A glutamate on one helix of the target, an ArsR/SmtB family transcription factor from Pseudonocardia nigra, lies where the CDR1 and CDR2 loops of a designed nanobody meet. The surface around it mixes acidic and basic side chains with a few nonpolar ones.

The target has the sequence: MGGRDVEKVFAALGDSTRLKLLRYVLHEEHSVSRCTEYVGLSQGAVSKQLTALARAGVLVRRRANRRTYYRVAEPEVLERMLADAESFLPRTPE

The starting nanobody, of 113 residues, has the sequence: EVQLVESGGGVVQPGGSLRLSCVASRIIVGDRWMAWYRQTPGNQRDWLATITRSGSIEYADSVKGRFTVSRDNAKNTVYLQMNSLRPEDTALYYCRDLRTGYWGQGTLVTVSS

Modelled complex:
């Protein structure tokens, strides 16, 4: 089975909306509707982004009670990746 | 060795407030993603909030609007301000340095009438 390129994982993370969604679902599973409220875009746009993250293996999708939920597949791994990536940035002035 | 010391726990009535402190040594809290968790007996630790290096904060839905995270880099301390406390907030509260995964020893909060 393919699905092997770390490049695909990094490409999935290279979007500001997807990073915002990942922060929101990092520690708590949330429905598509809650994610939509959080980012303030259309539900179709948010669903598309969550689907892309799931196809990259970053999120896991679960259907229950006529709703679709997403959680991070490896929350501690993703959290460290995000924190380490932030270390490349200069500090934000106050 | 990274050391994290939580304090400020105690007994409080429902509706009350507490402020927890997490004093760090051997790391700089302002350079880290720092988080608060809590644990009741027999259960896994529940994530409550994370503050990033840039100061961005995310909260668990169960505490959003009632709990506030802040930090004081001069004191190398992260705080958890807990308002409108409920009996279900009774737990052992931990802070965590997410880079190393180290935990503090915890501070006990009891909310009871």
């Amino acid at each position: 089975m393919g699905g092997r390129d770390v490049e695909k994982v990094f490409a999935a993370l290279g979007d500001s909306t997807r990073l915002k969604l990942l922060r929101y679902v990092l520690h708590e599973e949330h429905s598509v509707s809650r994610c939509t409220e959080y980012v303030g875009l259309s539900q179709g746009a948010v669903s598309k982004q969550l689907t892309a993250l799931a196809r990259a293996g970053v999120l896991v999708r679960r259907r229950a009670n006529r709703r679709t939920y997403y959680r991070v597949a490896e929350p501690e791994v993703l959290e460290r990746m995000l924190a380490d990536a932030e270390s490349f940035l200069p500090r934000t002035p106050e | 060795e990274v050391q994290l010391v939580e304090s400020g726990g105690g007994v409080v009535q429902p509706g009350g407030s507490l402020r927890l402190s997490c004093v760090a040594s051997r790391i700089i809290v302002g350079d880290r993603w720092m988080a608060w968790y809590r644990q009741t007996p027999g259960n896994q630790r529940d994530w409550l909030a994370t503050i990033t290096r840039s100061g961005s904060i995310e909260y668990a839905d169960s505490v959003k609007g009632r709990f506030t995270v802040s930090r004081d880099n001069a004191k190398n301390t992260v705080y958890l301000q807990m308002n409108s406390l409920r009996p279900e907030d009774t737990a052992l509260y931990y802070c965590r340095d997410l880079r190393t995964g180290y935990w503090g020893q915890g501070t006990l909060v009891t909310v009871s009438s």

Numbering runs sequentially along each chain and follows no antibody scheme. The glutamate is target Glu86, and it initially accepts hydrogen bonds from binder Trp33, Arg53 and Ser54. The binder's CDR3 lies against target Glu76, Glu79 and Asp84, while its framework reaches target His27, Glu28, Arg34 and Tyr38. All structures are computed, and each mutation's effect is inferred from the modelled interface rather than measured. Each mutant is built on, and compared with, the best design so far, termed the template.

The predicted effect of Asp31 to His on affinity is detrimental. In the template, this CDR1 aspartate forms a salt bridge with Arg91 in a loop of the target. A largely neutral histidine would be a poor partner for the arginine, although the mutant cannot be placed on the target reliably enough to confirm this.

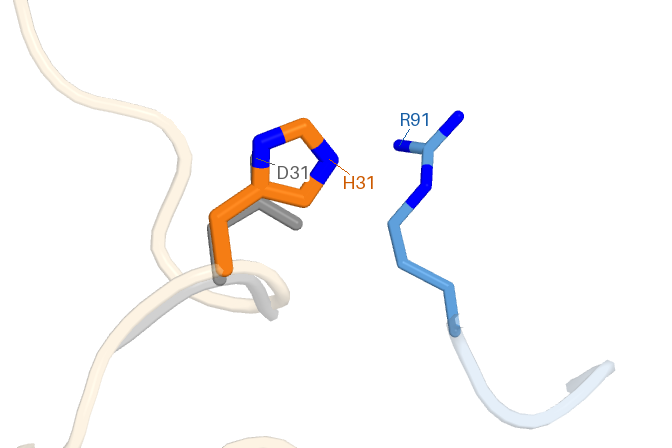
Asp31 to His beside target Arg91, with the old side chain in gray, the new one in orange and the target in blue. The close-ups each come from a single predicted structure, whose polar contacts are dashed; the text goes by what most predictions agree on, which may be fewer bonds.

Once Asp31 is changed to Thr, the modelled interaction is undermined. Threonine is small and polar but has no charge to offer target Arg91, and again no dependable binding geometry emerges. Both replacements suggest that the negative charge is useful in this template.

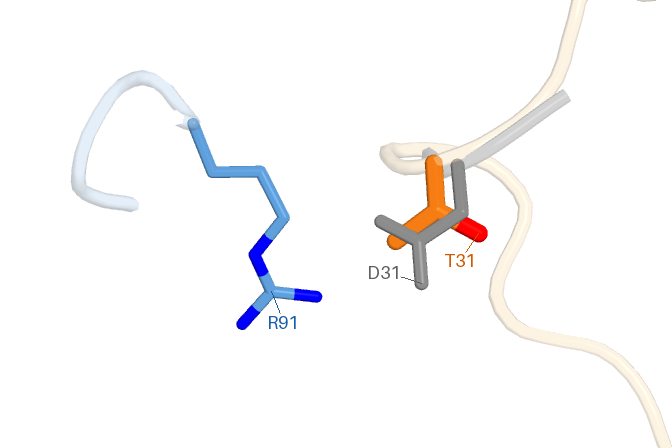
Asp31 to Thr, shown with target Arg91.

Introduced into the template, Trp33 to Glu produces a large loss in predicted binding. The CDR1 tryptophan rests against target Arg23, Glu79, Leu82 and Ala83 and donates a hydrogen bond to Glu86. The mutant's contacts are uncertain, but glutamate presumably gives up this broad packing while bringing a negative charge close to the target's carboxylates.

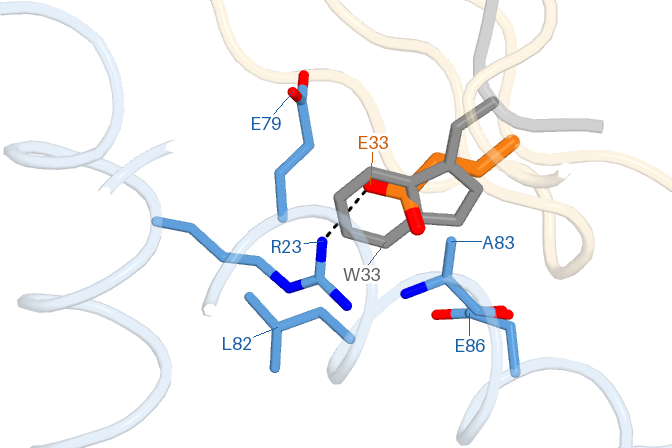
Trp33 to Glu among target Arg23, Glu79, Leu82, Ala83 and Glu86.

For Glu58 to Leu, the expected effect on affinity is unfavorable. This framework glutamate lies against target Tyr38 and forms a hydrogen bond with it. Leucine could supply packing but no polar group, which may account for the decline; the mutant complex is too poorly defined to say more.

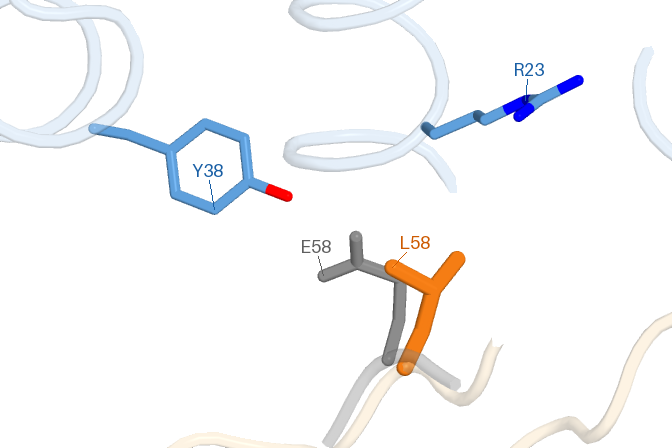
Glu58 to Leu near target Arg23 and Tyr38.

With Leu98 changed to Phe, the computed interaction is severely weakened. In the template, Leu98 of CDR3 sits against target Glu79. The mutant has no trustworthy placement, so it remains an inference that the larger, rigid ring fits poorly where leucine is accommodated.

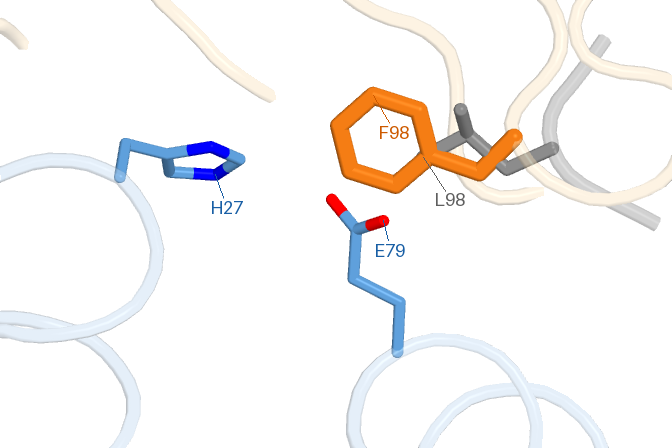
Leu98 to Phe, with target His27 and Glu79.

Placed in the template, Trp33 to Ile causes a steep fall in predicted binding. Isoleucine remains hydrophobic, but it cannot donate a hydrogen bond to target Glu86 and is probably too short to span the surface from Arg23 to Ala83. No reliable contacts can be assigned to it.

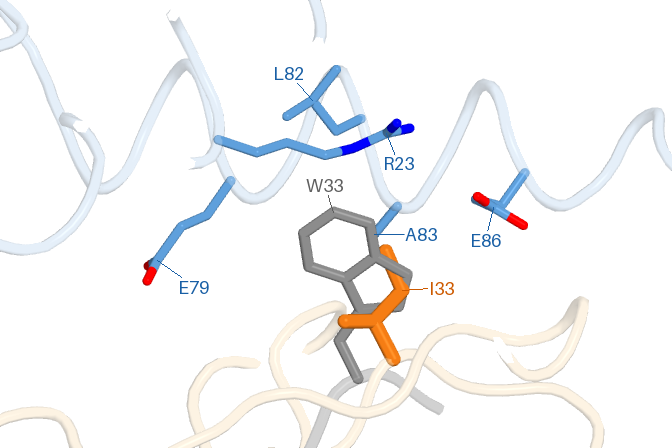
Trp33 to Ile against target Arg23, Glu79, Leu82, Ala83 and Glu86.

The modelled effect of Trp33 to Val on affinity is strongly detrimental. Valine is smaller still, and the binder's position is again unresolved. It would likely leave uncovered much of the target patch around Leu82 and Ala83 that the indole occupies.

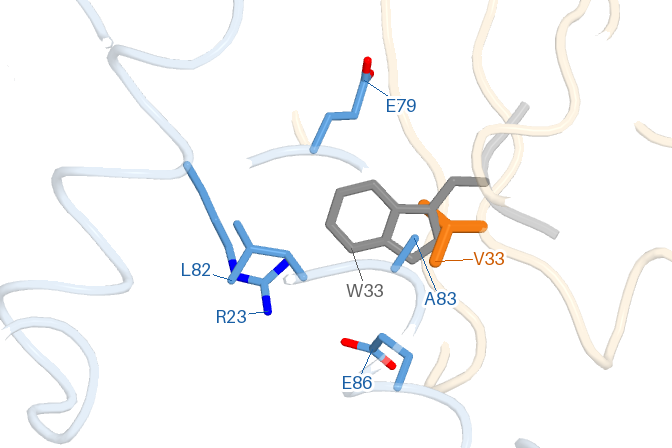
Trp33 to Val, with target Arg23, Glu79, Leu82, Ala83 and Glu86.

Once Trp33 is mutated to Met, the predicted interaction is greatly undermined. Methionine is longer and more adaptable than the branched residues, yet it too yields no well-defined complex. Taken together, the replacements imply that hydrophobicity alone is insufficient, though they do not separate the indole's flat surface from its hydrogen bond to target Glu86.

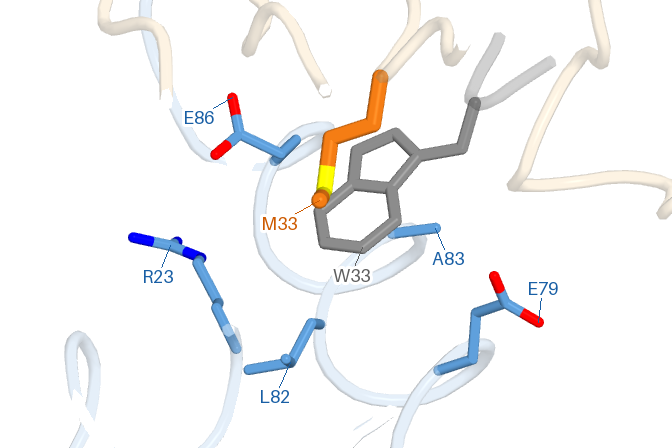
Trp33 to Met facing target Arg23, Glu79, Leu82, Ala83 and Glu86.

Introduced into the template, Ser54 to Leu produces a gain in predicted binding. The CDR2 serine bonds to target Glu86 through both its backbone and its hydroxyl. Leucine keeps the backbone bond and trades the hydroxyl for packing against target Glu86 and Leu89, plausibly burying more nonpolar surface. Elsewhere, binder Thr52 gains a hydrogen bond to Glu86, which may compensate for the missing hydroxyl, and Trp33 settles against the same glutamate. Binder Asp61 gains a hydrogen bond to target Tyr24, while Arg53 loses its packing with target Arg91. This mutant becomes the template.

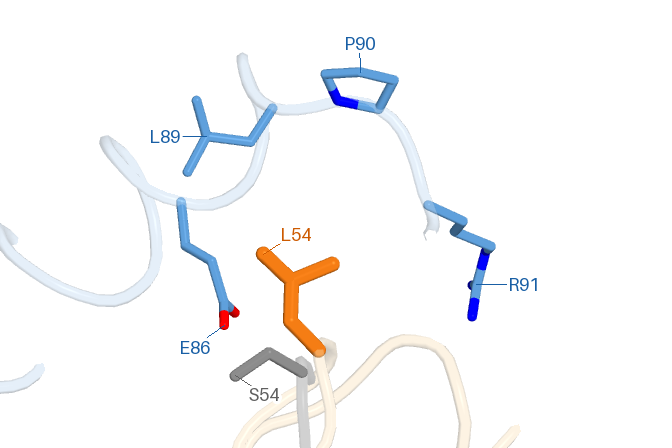
Ser54 to Leu beside target Glu86, Leu89, Pro90 and Arg91.

The expected effect of Arg99 to Asp on affinity is adverse. This CDR3 arginine, paired with target Asp84 in the starting design, only grazes target Arg80 in the present template. Aspartate forms a salt bridge with Arg80, but binder Ser56 loses a hydrogen bond to target Arg23. The local contacts look improved and do not readily explain the result.

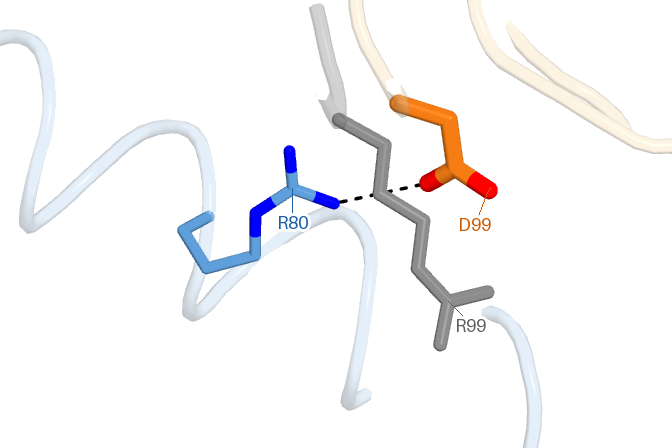
Arg99 to Asp opposite target Arg80.

When Arg53 is changed to Gly, the modelled interaction is sharply weakened. The CDR2 arginine lies along target Glu86 and Ser87 and donates hydrogen bonds to the backbone of Glu86 and Leu89, despite the nearby positive charge of target Arg91. Glycine offers only main-chain bonds, to Glu86 and Arg91, and the bond from binder Asp61 to target Tyr24 disappears. The arginine side chain thus appears to anchor CDR2 where the target helix gives way to a loop.

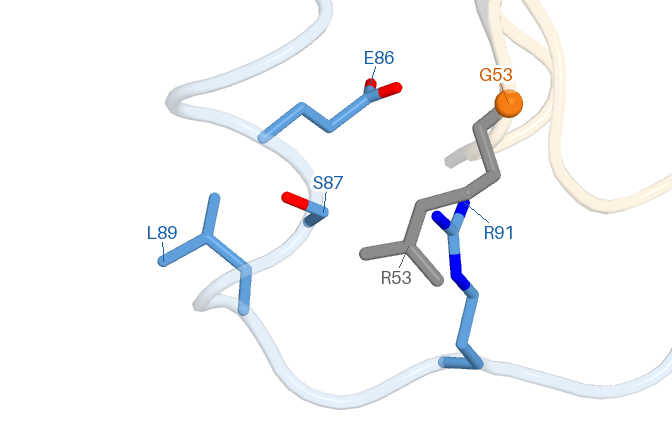
Arg53 to Gly, with target Glu86, Ser87, Leu89 and Arg91.

In the same template, Arg53 to Lys produces a large loss in computed binding. Lysine keeps the charge and still contacts target Glu86, but it bonds to Ser87 and the backbone of Ala83 in place of the backbone of Glu86 and Leu89. Binder Leu54 loses its backbone bond to Glu86, and Ser56 its bond to target Arg23. As with glycine, the likely deficit is the reach and hydrogen-bonding geometry of the guanidinium group.

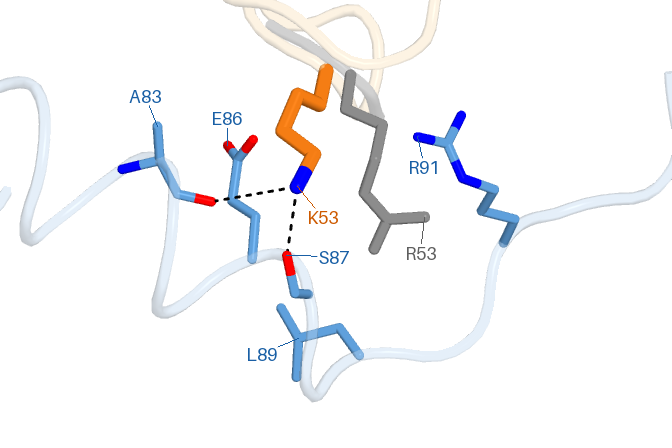
Arg53 to Lys among target Ala83, Glu86, Ser87, Leu89 and Arg91.

The predicted effect of Arg96 to Tyr on affinity is beneficial. The CDR3 arginine forms a salt bridge with target Glu76, whereas tyrosine merely brushes target Arg80. Binder Leu54 gains packing against target Arg91, but Asp31 loses its salt bridge to that residue and Ser56 its bond to target Arg23. These contacts do not account for the gain, although removing a positive charge near Arg80 might contribute. Tyr96 joins Leu54 in the template.

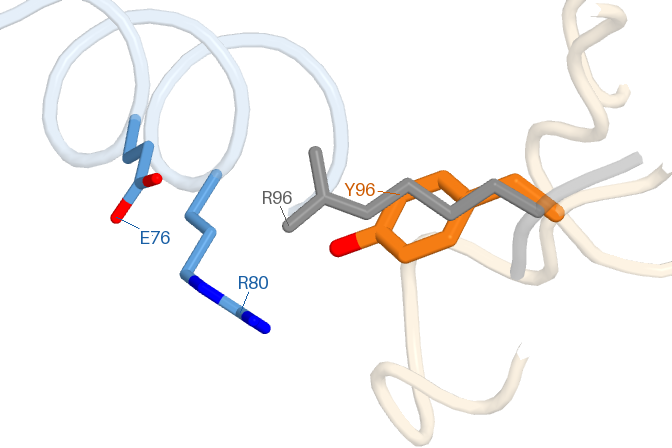
Arg96 to Tyr near target Glu76 and Arg80.

Once Glu58 is changed to Asp, the modelled interaction is strengthened. In this template the glutamate touches target Arg23 and forms a hydrogen bond with Tyr38. Aspartate gives up Tyr38 and forms a salt bridge with Arg23 while still lying against it. Binder Ser56 regains its bond to that arginine, and Trp33 loses contact with it. The shorter side chain seems to position the carboxylate better, and a need for that group would also fit the earlier result with leucine. Asp58 is carried forward.

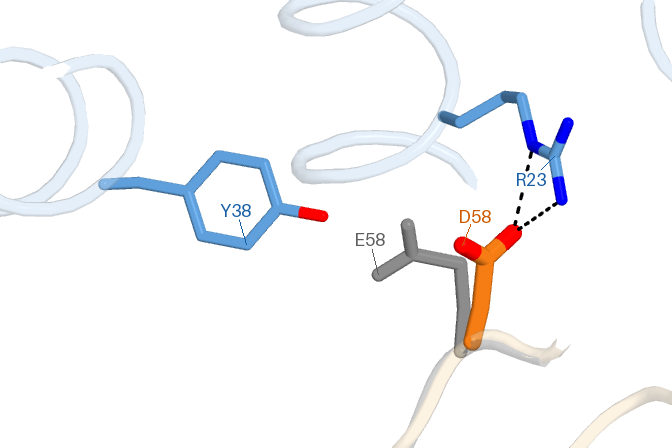
Glu58 to Asp, with target Arg23 and Tyr38.

Introduced into this template, Ser56 to Asp produces no net change in predicted binding. The hydrogen bond from this CDR2 position to target Arg23 becomes a salt bridge, but binder Thr52 loses its bond to target Glu86, and Leu98 its backbone bond to target Arg80. These changes may cancel, or an arginine already paired with binder Asp58 may gain little from another acid. The template retains serine.

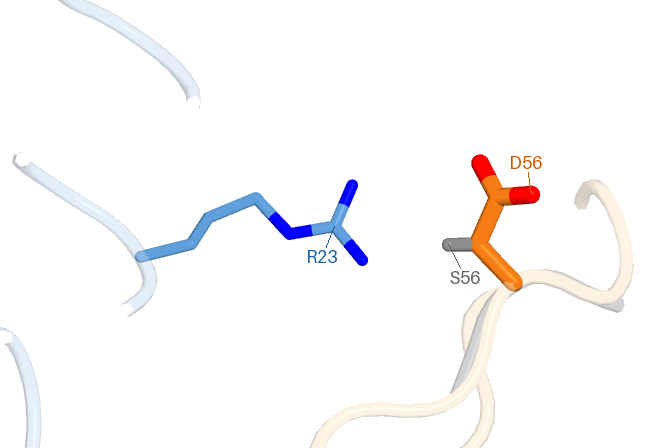
Ser56 to Asp beside target Arg23.

For Leu98 to Lys, the computed effect on affinity is strongly detrimental. Lysine preserves the packing against target Glu79 and adds a salt bridge to it, along with a hydrogen bond to target His27, but the backbone bond to target Arg80 is lost. The new pairings may fail to repay the cost of stripping water from a charged group. Together with phenylalanine, this suggests a position suited to a moderately sized aliphatic residue.

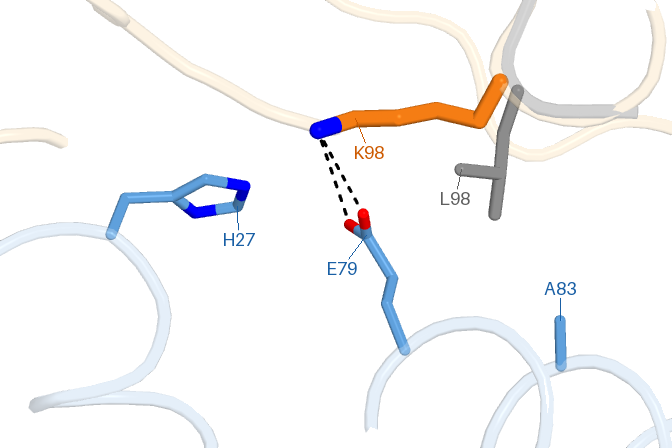
Leu98 to Lys among target His27, Glu79 and Ala83.

The best design overall combines Ser54 to Leu, Glu58 to Asp and Arg96 to Tyr. It is predicted to bind far better than the starting nanobody, although its interface is modelled with only moderate confidence.

Its sequence is: EVQLVESGGGVVQPGGSLRLSCVASRIIVGDRWMAWYRQTPGNQRDWLATITRLGSIDYADSVKGRFTVSRDNAKNTVYLQMNSLRPEDTALYYCYDLRTGYWGQGTLVTVSS

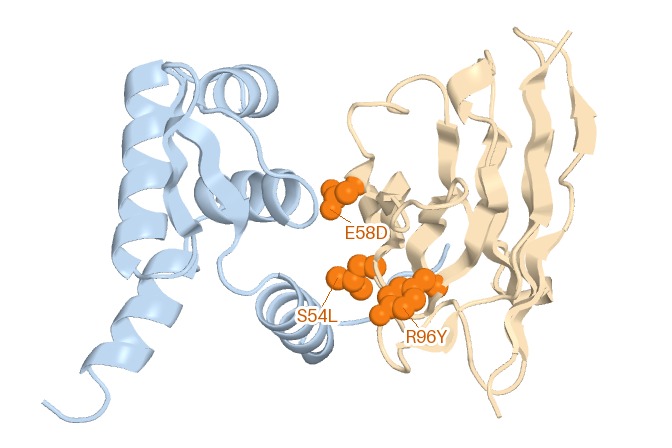
The whole final complex, with the target in pale blue, the binder in pale orange and the mutated side chains as orange spheres.

Against this target, the predictions favor a binder that covers the helical face from Glu79 to Ser87 and surrounds Glu86 with hydrogen bond donors. Binder positions 33, 53 and 98 appear to carry the interface. They call respectively for a tryptophan that lies across the helix and bonds to Glu86, an arginine that reaches the target backbone at the helix end, and a leucine against target Glu79.

Around this core, the models prefer a hydrophobic leucine at binder position 54, next to target Leu89, and a short acidic side chain at 58, paired with target Arg23. Tyrosine is favored over arginine at 96, for reasons that remain unclear, and position 56 accepts either serine or aspartate. Aspartate is the best of the residues tried at 31, even though its salt bridge is absent from the final model.

The changes to avoid, on these predictions, are smaller side chains at binder position 33, glycine or even lysine at 53, an aromatic ring or positive charge at 98, leucine at 58 and charge reversal at 99. An added salt bridge is by itself a poor guide on this surface, since it accompanies a predicted gain at 58, no change at 56 and losses at 98 and 99.